Researcher: The target is a YodL-like protein from Bacillaceae: MPLLEKIIRPKLLRSTYDVTIFQTPNYGEEKGYEKVYRISVEANNHEEALYQTFRTFNVPDLVPKDYQGRYIATRDIVFIDEGRRGHFYYRLQSNGWKRVNRIVIH

The starting binder is an antibody Fv: VH: QVQLVQSGAEVKKPGASVKVSCKAFGYTFTNHLIHWVRQAPGQGLEWVGWINPKSGNTNYAQKFQGRVTMTRDTSISTAYMELSRLRSDDTAVYYCARLNNKRRNLDIWGQGTMVTVSS VL: DIQMTQSPSSVSASVGDRVTIACRASESIFFALNWYQQRPGKAPQLLIYAAAYLQSGVPSRFSGSGSGTDFTLTINSLQPEDFATYYCQQFLDSPLTFGGGTKLEIK

A model of the two together, with the target as the first chain:
Amino acid sequence: MPLLEKIIRPKLLRSTYDVTIFQTPNYGEEKGYEKVYRISVEANNHEEALYQTFRTFNVPDLVPKDYQGRYIATRDIVFIDEGRRGHFYYRLQSNGWKRVNRIVIH
Amino acid sequence: QVQLVQSGAEVKKPGASVKVSCKAFGYTFTNHLIHWVRQAPGQGLEWVGWINPKSGNTNYAQKFQGRVTMTRDTSISTAYMELSRLRSDDTAVYYCARLNNKRRNLDIWGQGTMVTVSS
Amino acid sequence: DIQMTQSPSSVSASVGDRVTIACRASESIFFALNWYQQRPGKAPQLLIYAAAYLQSGVPSRFSGSGSGTDFTLTINSLQPEDFATYYCQQFLDSPLTFGGGTKLEIK
Repeated sequence: MPLLEKIIRPKLLRSTYDVTIFQTPNYGEEKGYEKVYRISVEANNHEEALYQTFRTFNVPDLVPKDYQGRYIATRDIVFIDEGRRGHFYYRLQSNGWKRVNRIVIH
Repeated sequence: QVQLVQSGAEVKKPGASVKVSCKAFGYTFTNHLIHWVRQAPGQGLEWVGWINPKSGNTNYAQKFQGRVTMTRDTSISTAYMELSRLRSDDTAVYYCARLNNKRRNLDIWGQGTMVTVSS
Repeated sequence: DIQMTQSPSSVSASVGDRVTIACRASESIFFALNWYQQRPGKAPQLLIYAAAYLQSGVPSRFSGSGSGTDFTLTINSLQPEDFATYYCQQFLDSPLTFGGGTKLEIK
């Protein structure tokens, strides 16, 4: 069966993303975001990096032993630092990740 | 031992207010949100809201906005839920429950407080 | 708000039976699902968290599965103390929402 559009990326072409998780101290709060964890994530793009980050911090067997934050939920923010290429803040919503302004974490 | 102990049953007339207490034992009260969940007779669980005992910040279900007030007294490790302008359909068991912040589940529940609203 | 739908609303079963209870979310909640057991006249108790992980002290005859929108709770070899109502609850988004419950009655 032919595929009209398929992105196939060998493992050697994946990027390493510098990912930082921000959370309010308690779920549902609107202010007081704190950095709770920083991790390198290998992925082909930001969408995959965000998915892998969500999975890592929501599947109990995958959560790093030194992780002190809560399982990632809506309103949590994931920062992807691409240095010269930019700074990307994403907030989880019930229908996916939305890019947000850095100001939301201050 | 970790537990939540609630105040006793209340019988109220429509239009009155009720204030239910929830005292925490065996853990640091200010480290966990307290959620309030109610259950009408023969019905399911309905989320009312939460309070952060450290800050006093609250979040209420839209259905209860304007009628519910959640407070706490950290000196006695006690949370309160007050519901005003009671109606007969507010008749329910009201539970407080502790949030496990990491796993986001309600791991400790109070025994419940029956509130009956009748003419 | 994320709506949680449970089925069946009630089920009658015998000791030793295998019982399966379904829970469906109105949108994907990934693995963000808890199950609670409520025995008659008692407060709910946490049974399963993150869709499939048993809370400490919960017997191994209980199991949970699913991800996304479709989840199940299974009780293998039903015991008399399992007579209760079971609630699913999503913890992905505020407000926290519960399923309508499934009442398990012993024949």

Where do they meet?

Modeller: The heavy chain reaches target loops around N26 to E29 and Y67 to A73. The light chain covers target F54, V59 to D61 and T74, and both chains touch target Y27. Numbering is sequential along each chain. Every structure here is computed rather than measured, as is every gain, loss or tie. Each mutant is built on and compared with the template, the best design so far.

Researcher: What comes of N to D at heavy position 57 with F to I at light position 30?

Modeller: That mutant ranks lower. In the template, heavy N57 only grazes target E29, while light F30 rests on target F54. The mutant has no reliable predicted arrangement, so charge repulsion and lost aromatic packing are only possible explanations.

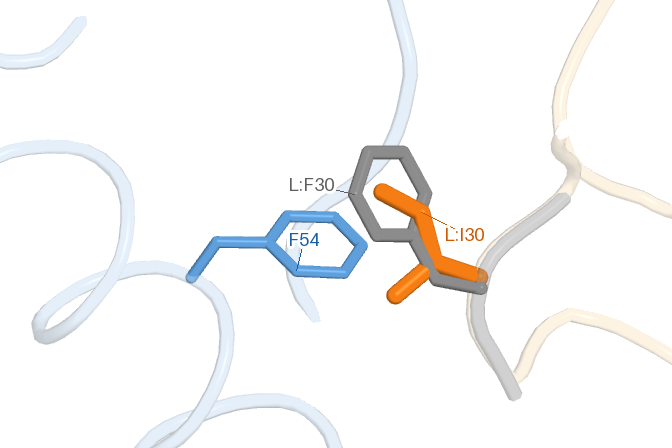
F to I at light position 30 beside target F54, with the old side chain gray, the new one orange and target residues blue. These views use one predicted model apiece and draw its polar contacts as dashes; a bond that most other predictions lack is treated as absent in the text.

Researcher: And R to K at heavy position 103 with S to L at light position 94?

Modeller: It ranks higher and becomes the template. Light L94 keeps serine's backbone hydrogen bond and packing with target Y27, and also reaches target R75. Heavy K103 has less contact with target Y71 than arginine had. The larger nonpolar surface at light 94 may help, but neither substitution can be credited alone.

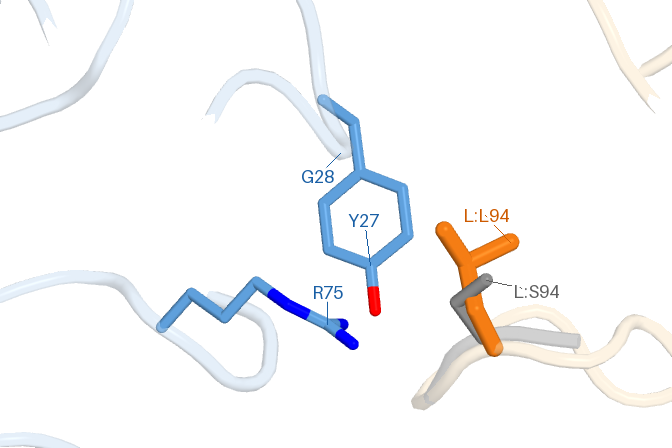
S to L at light position 94, with target Y27, G28 and R75.

Researcher: How about N to T at heavy position 101 with F to L at light position 91?

Modeller: By the model, it is less likely to bind. Heavy N101 hydrogen-bonds to the backbone of target P25 and Y27, whereas threonine merely brushes target R70. Light F91 lies against target Y27, whereas leucine just skims target A73. Both withdraw from the same loop, and either could be responsible.

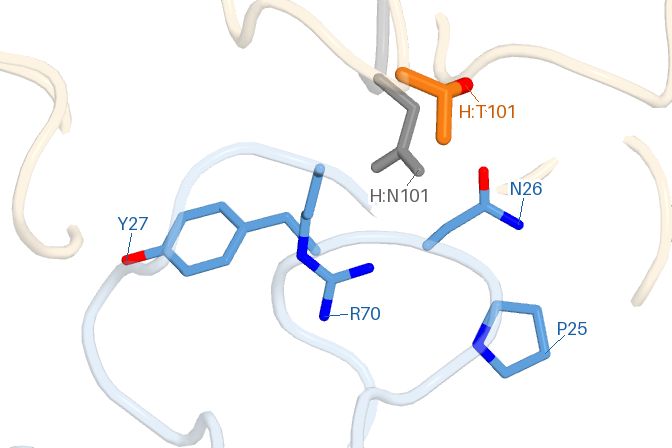
N to T at heavy position 101, with target P25, N26, Y27 and R70.

Researcher: What does R to L at heavy position 104 do?

Modeller: The mutant ranks far higher and is the new template. Arginine hydrogen-bonds to target N58 and the Y71 backbone, and touches target Y71 and A73. Leucine gives up those bonds and settles against target Y27, R70 and Y71. I infer that this space between tyrosines suits a compact hydrophobic group better than a positive charge, which is costly to remove from water.

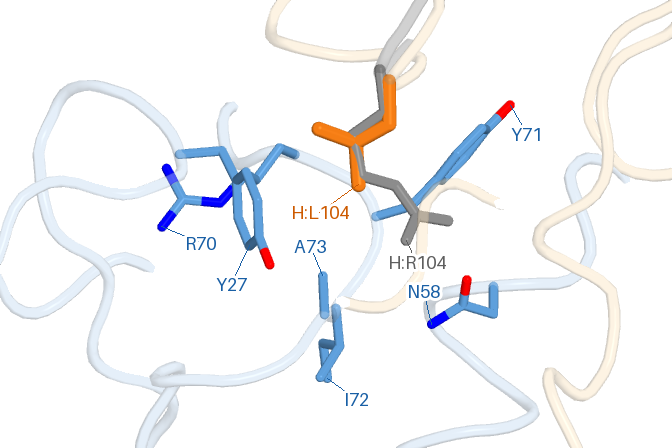
R to L at heavy position 104, among target Y27, N58, R70 and Y71.

Researcher: What about L to D at light position 94?

Modeller: Binding becomes far less likely, by the model. Leucine contacts target Y27 and R75 and bonds to that tyrosine through its backbone. With aspartate the complex cannot be placed with confidence, so the new contacts are unknown. Plausibly, a short charged group cannot replace nonpolar packing, even with an arginine nearby.

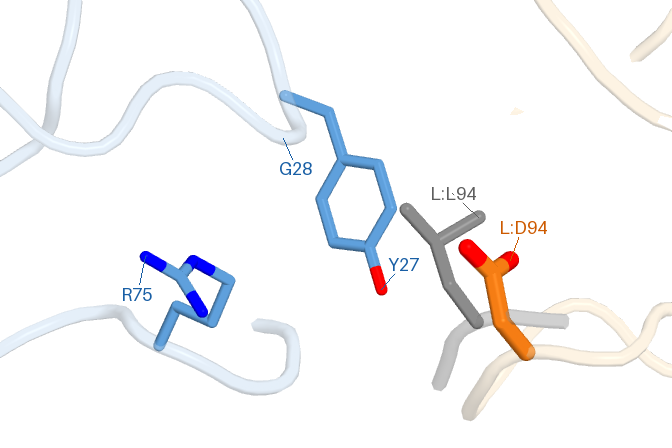
L to D at light position 94, with target Y27, G28 and R75.

Researcher: And F to V at light position 31?

Modeller: This ranks higher and is carried forward. Phenylalanine leans on target V59, while valine meets target N58. Neighbouring light F30 also gains contact with target R55, N58 and V59, which suggests that the smaller side chain gives the adjacent ring room to settle.

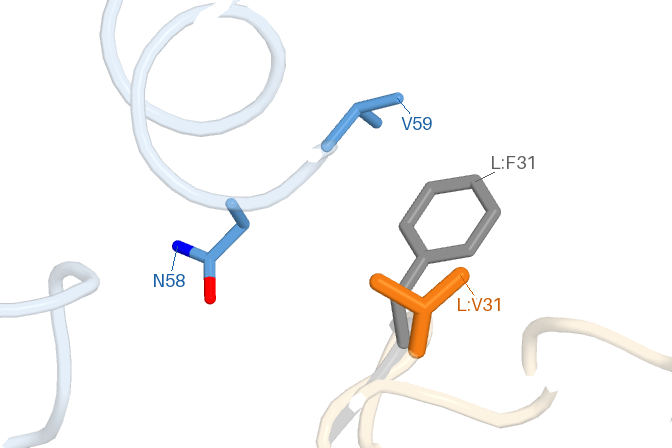
F to V at light position 31, beside target N58 and V59.

Researcher: How does F to I at light position 30 fare on its own?

Modeller: It ranks far lower. The ring spans target F54, R55, N58 and V59, but isoleucine reaches only target Y51 and F54. Heavy W50 also loses target E29. A branched aliphatic group apparently cannot cover this largely helical patch as the flat ring does.

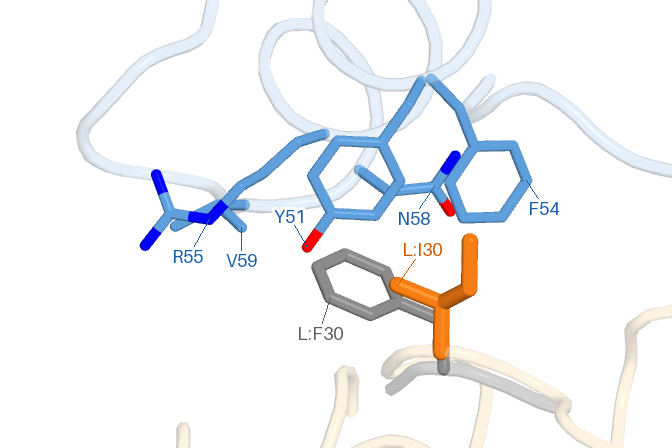
F to I at light position 30, with target Y51, F54, R55, N58 and V59.

Researcher: What follows from Y to I at light position 53?

Modeller: The mutant is much less likely to bind, by the model. Tyrosine lies over target P60 and D61 and hydrogen-bonds to the aspartate. Isoleucine retains only the proline contact, and light A50 slips off that same proline. Tyrosine's reach and hydroxyl probably both matter, though this substitution cannot separate them.

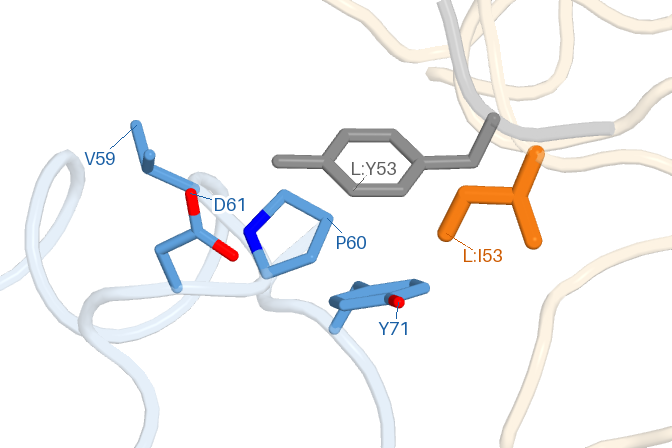
Y to I at light position 53, near target P60 and D61.

Researcher: And W to N at heavy position 50?

Modeller: That one ranks lower. Tryptophan covers target G28 and E29, while asparagine makes no lasting contact. Heavy N101 trades its bonds to the target backbone for one to target N26, and light F91 leaves target Y27. The large ring may help seat this whole loop.

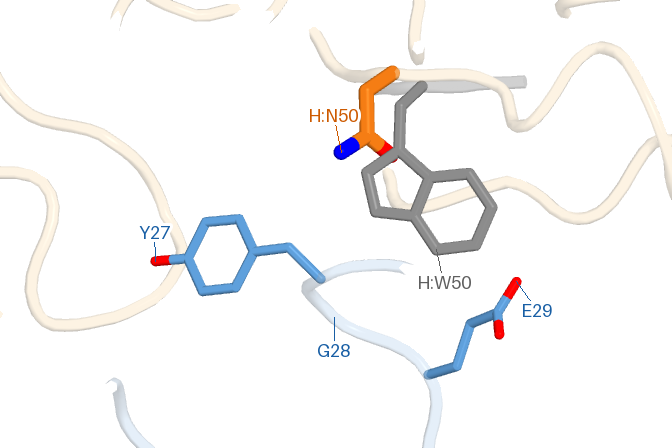
W to N at heavy position 50, with target Y27, G28 and E29.

Researcher: What about N to H at heavy position 52 with V to L at light position 31?

Modeller: Together they rank far lower. Heavy 52 exchanges a hydrogen bond to target E29 for bonding and packing with target N26, and light 31 shifts from target N58 to V59. Heavy W50 loses target E29, and heavy N101 its bonds to the target backbone. Both new side chains are larger, so crowding at either is conceivable.

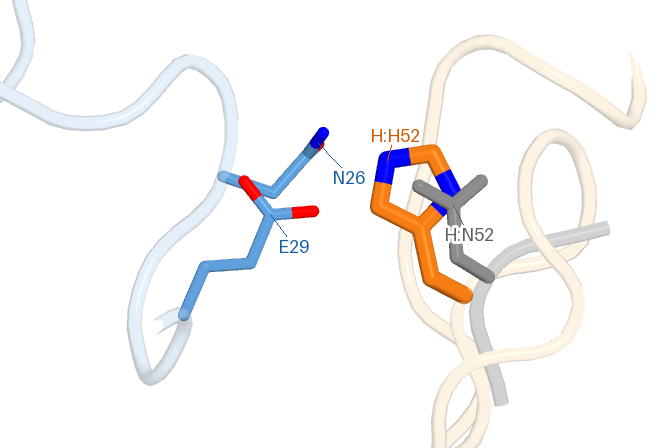
N to H at heavy position 52, with target N26 and E29.

Researcher: How about N to Y at heavy position 101 with K to I at heavy position 103?

Modeller: The model rates this mutant far less likely to bind. In the template, heavy N101 bonds to the backbone of target P25 and Y27, and heavy K103 lies along target Y71. The mutant's placement is too uncertain to describe, so contacts cannot tell us which substitution hurts.

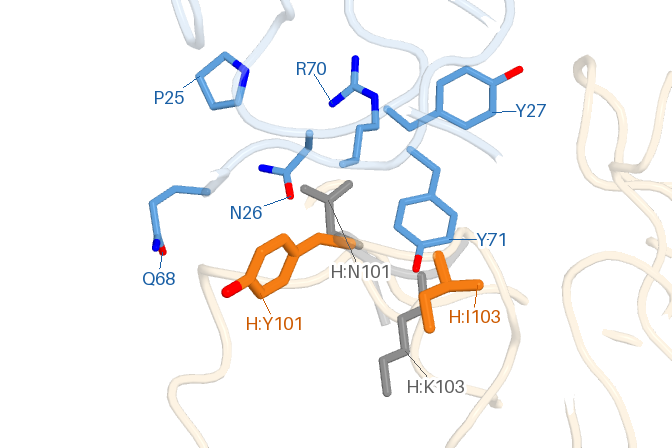
N to Y at heavy position 101 and K to I at heavy position 103, with target P25, Y27 and Y71.

Researcher: And S to N at light position 28 with F to L at light position 91?

Modeller: It ranks far below the template. Either residue at light 28 scarcely reaches target S94, and leucine at light 91 touches target Y27 as phenylalanine does. Heavy W50 loses target E29, but the contacts do not explain so large a drop.

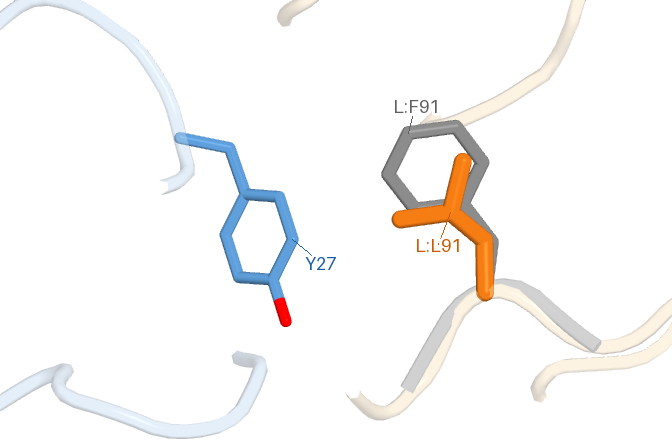
F to L at light position 91, beside target Y27.

Researcher: What does Y to F at light position 49 do?

Modeller: The ranking is essentially unchanged, and the template stays. Both rings at this framework position sit at the fringe of target P60 and Y71, so the hydroxyl seems to contribute little.

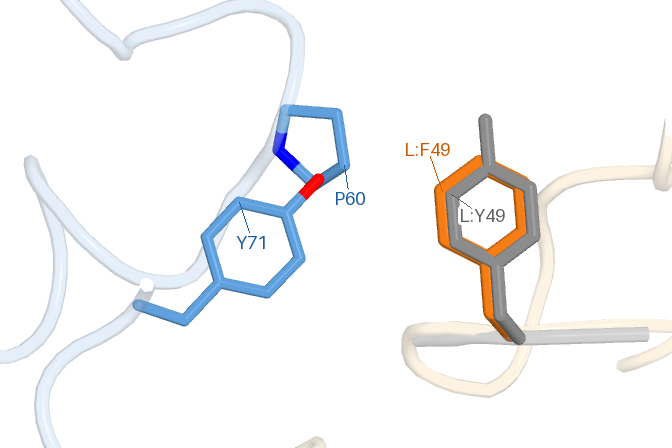
Y to F at light position 49, with target P60 and Y71.

Researcher: And L to Y at light position 92?

Modeller: The mutant ranks lower. Tyrosine preserves leucine's backbone hydrogen bonds to target Y27 and T74 and its contact with target F54, and adds packing against target T74, L92 and S94. However, light V31 loses target N58. The extra bulk may disturb the fit nearby.

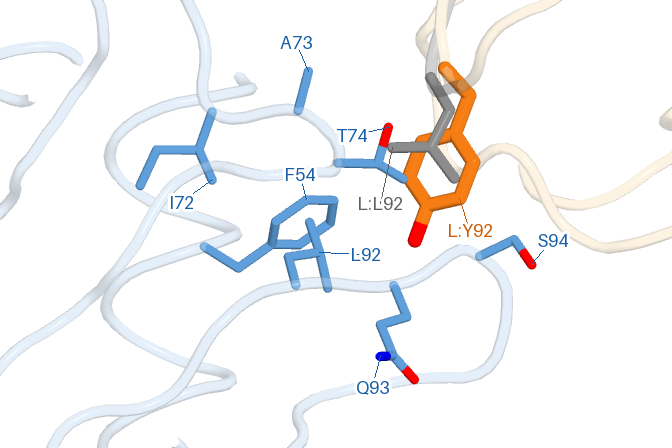
L to Y at light position 92, among target F54, T74, L92 and S94.

Researcher: What comes of N to S at heavy position 52 with F to Y at light position 91?

Modeller: It is more likely to bind, by the model, and becomes the template. Heavy 52 gives up its bond to target E29 and only grazes target N26. Light 91 moves its packing from target Y27 to Y71, while its backbone bonds to target Y27. Heavy W50 leaves target G28, gaining contact with target N26 and Y27 and a bond to the latter's backbone. Heavy N101 loses its bonds to the target backbone, so those appear dispensable here. The rearrangement may explain the gain, which belongs to the pair.

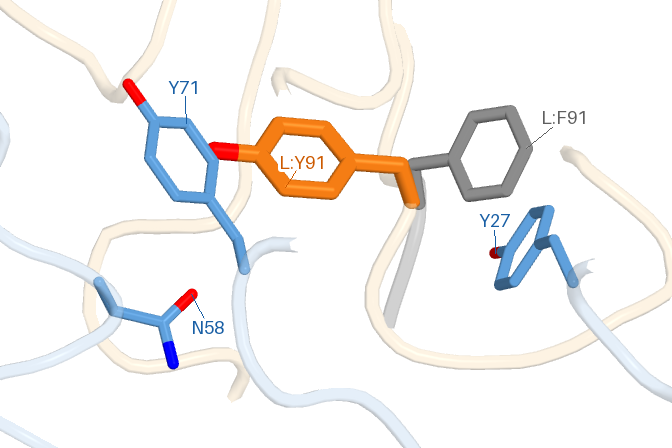
F to Y at light position 91, with target Y27, N58 and Y71.

Researcher: How about L to F at heavy position 104?

Modeller: It ranks lower. Leucine sits against target Y27 and Y71, and phenylalanine adds target R70 and A73. Backbone bonding to target Y27 shifts from light 91 to light 92 through 94, light D93 loses a salt bridge with target R75, and light L94 leaves target G28. The ring may be large enough to displace that light-chain loop.

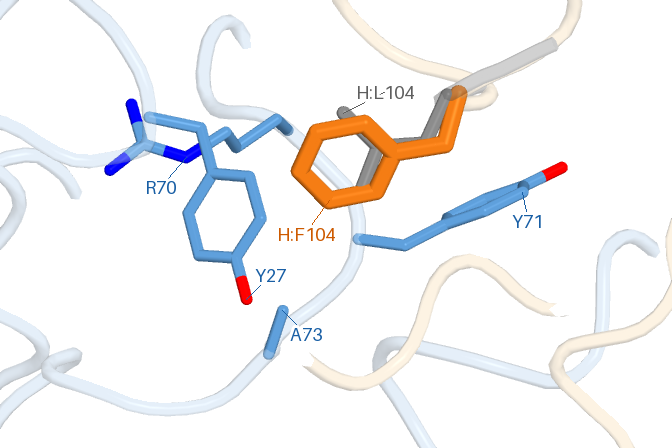
L to F at heavy position 104, among target Y27, R70, Y71 and A73.

Researcher: Which design is best overall?

Modeller: The current template, which ranks far above the start and has a confidently predicted interface: VH: QVQLVQSGAEVKKPGASVKVSCKAFGYTFTNHLIHWVRQAPGQGLEWVGWISPKSGNTNYAQKFQGRVTMTRDTSISTAYMELSRLRSDDTAVYYCARLNNKKLNLDIWGQGTMVTVSS VL: DIQMTQSPSSVSASVGDRVTIACRASESIFVALNWYQQRPGKAPQLLIYAAAYLQSGVPSRFSGSGSGTDFTLTINSLQPEDFATYYCQQYLDLPLTFGGGTKLEIK

Its heavy chain carries N to S at position 52, R to K at 103 and R to L at 104. Its light chain carries F to V at position 31, F to Y at 91 and S to L at 94.

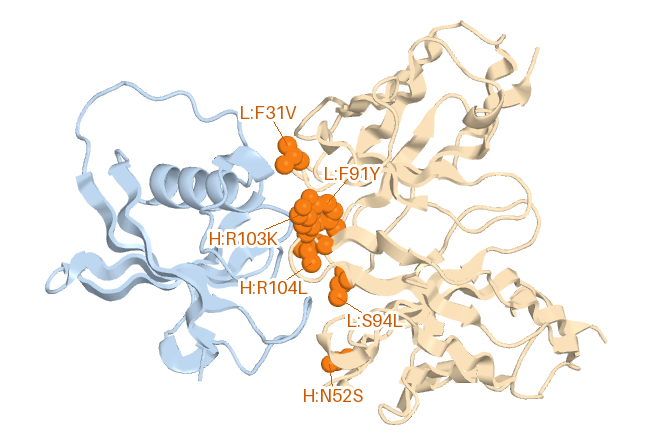
The final complex, with the target pale blue, the binder pale orange and side chains that differ from the start as orange spheres.

Researcher: So what does this target want from a binder?

Modeller: The predictions favor well-fitted nonpolar packing around target Y27 and Y71, with leucine at heavy 104 and light 94. They also favor three aromatic residues: heavy W50 on the target loop from N26 to E29, light F30 across target F54 to V59 with a small valine beside it at light 31, and light Y53 on target P60 and D61. Polar contacts complete the modelled interface, with the backbones of heavy K102 and light L92 bonding to target Y71 and T74 respectively, and light D93 pairing with target R75. Heavy S52, heavy K103 and light Y91 are supported only as members of pairs.

The predictions disfavor arginine at heavy 104, aspartate at light 94, and trading those three aromatics for smaller side chains. They also argue against bulk for its own sake: phenylalanine at heavy 104 and tyrosine at light 92 each touch more of the target than leucine does, yet rank lower.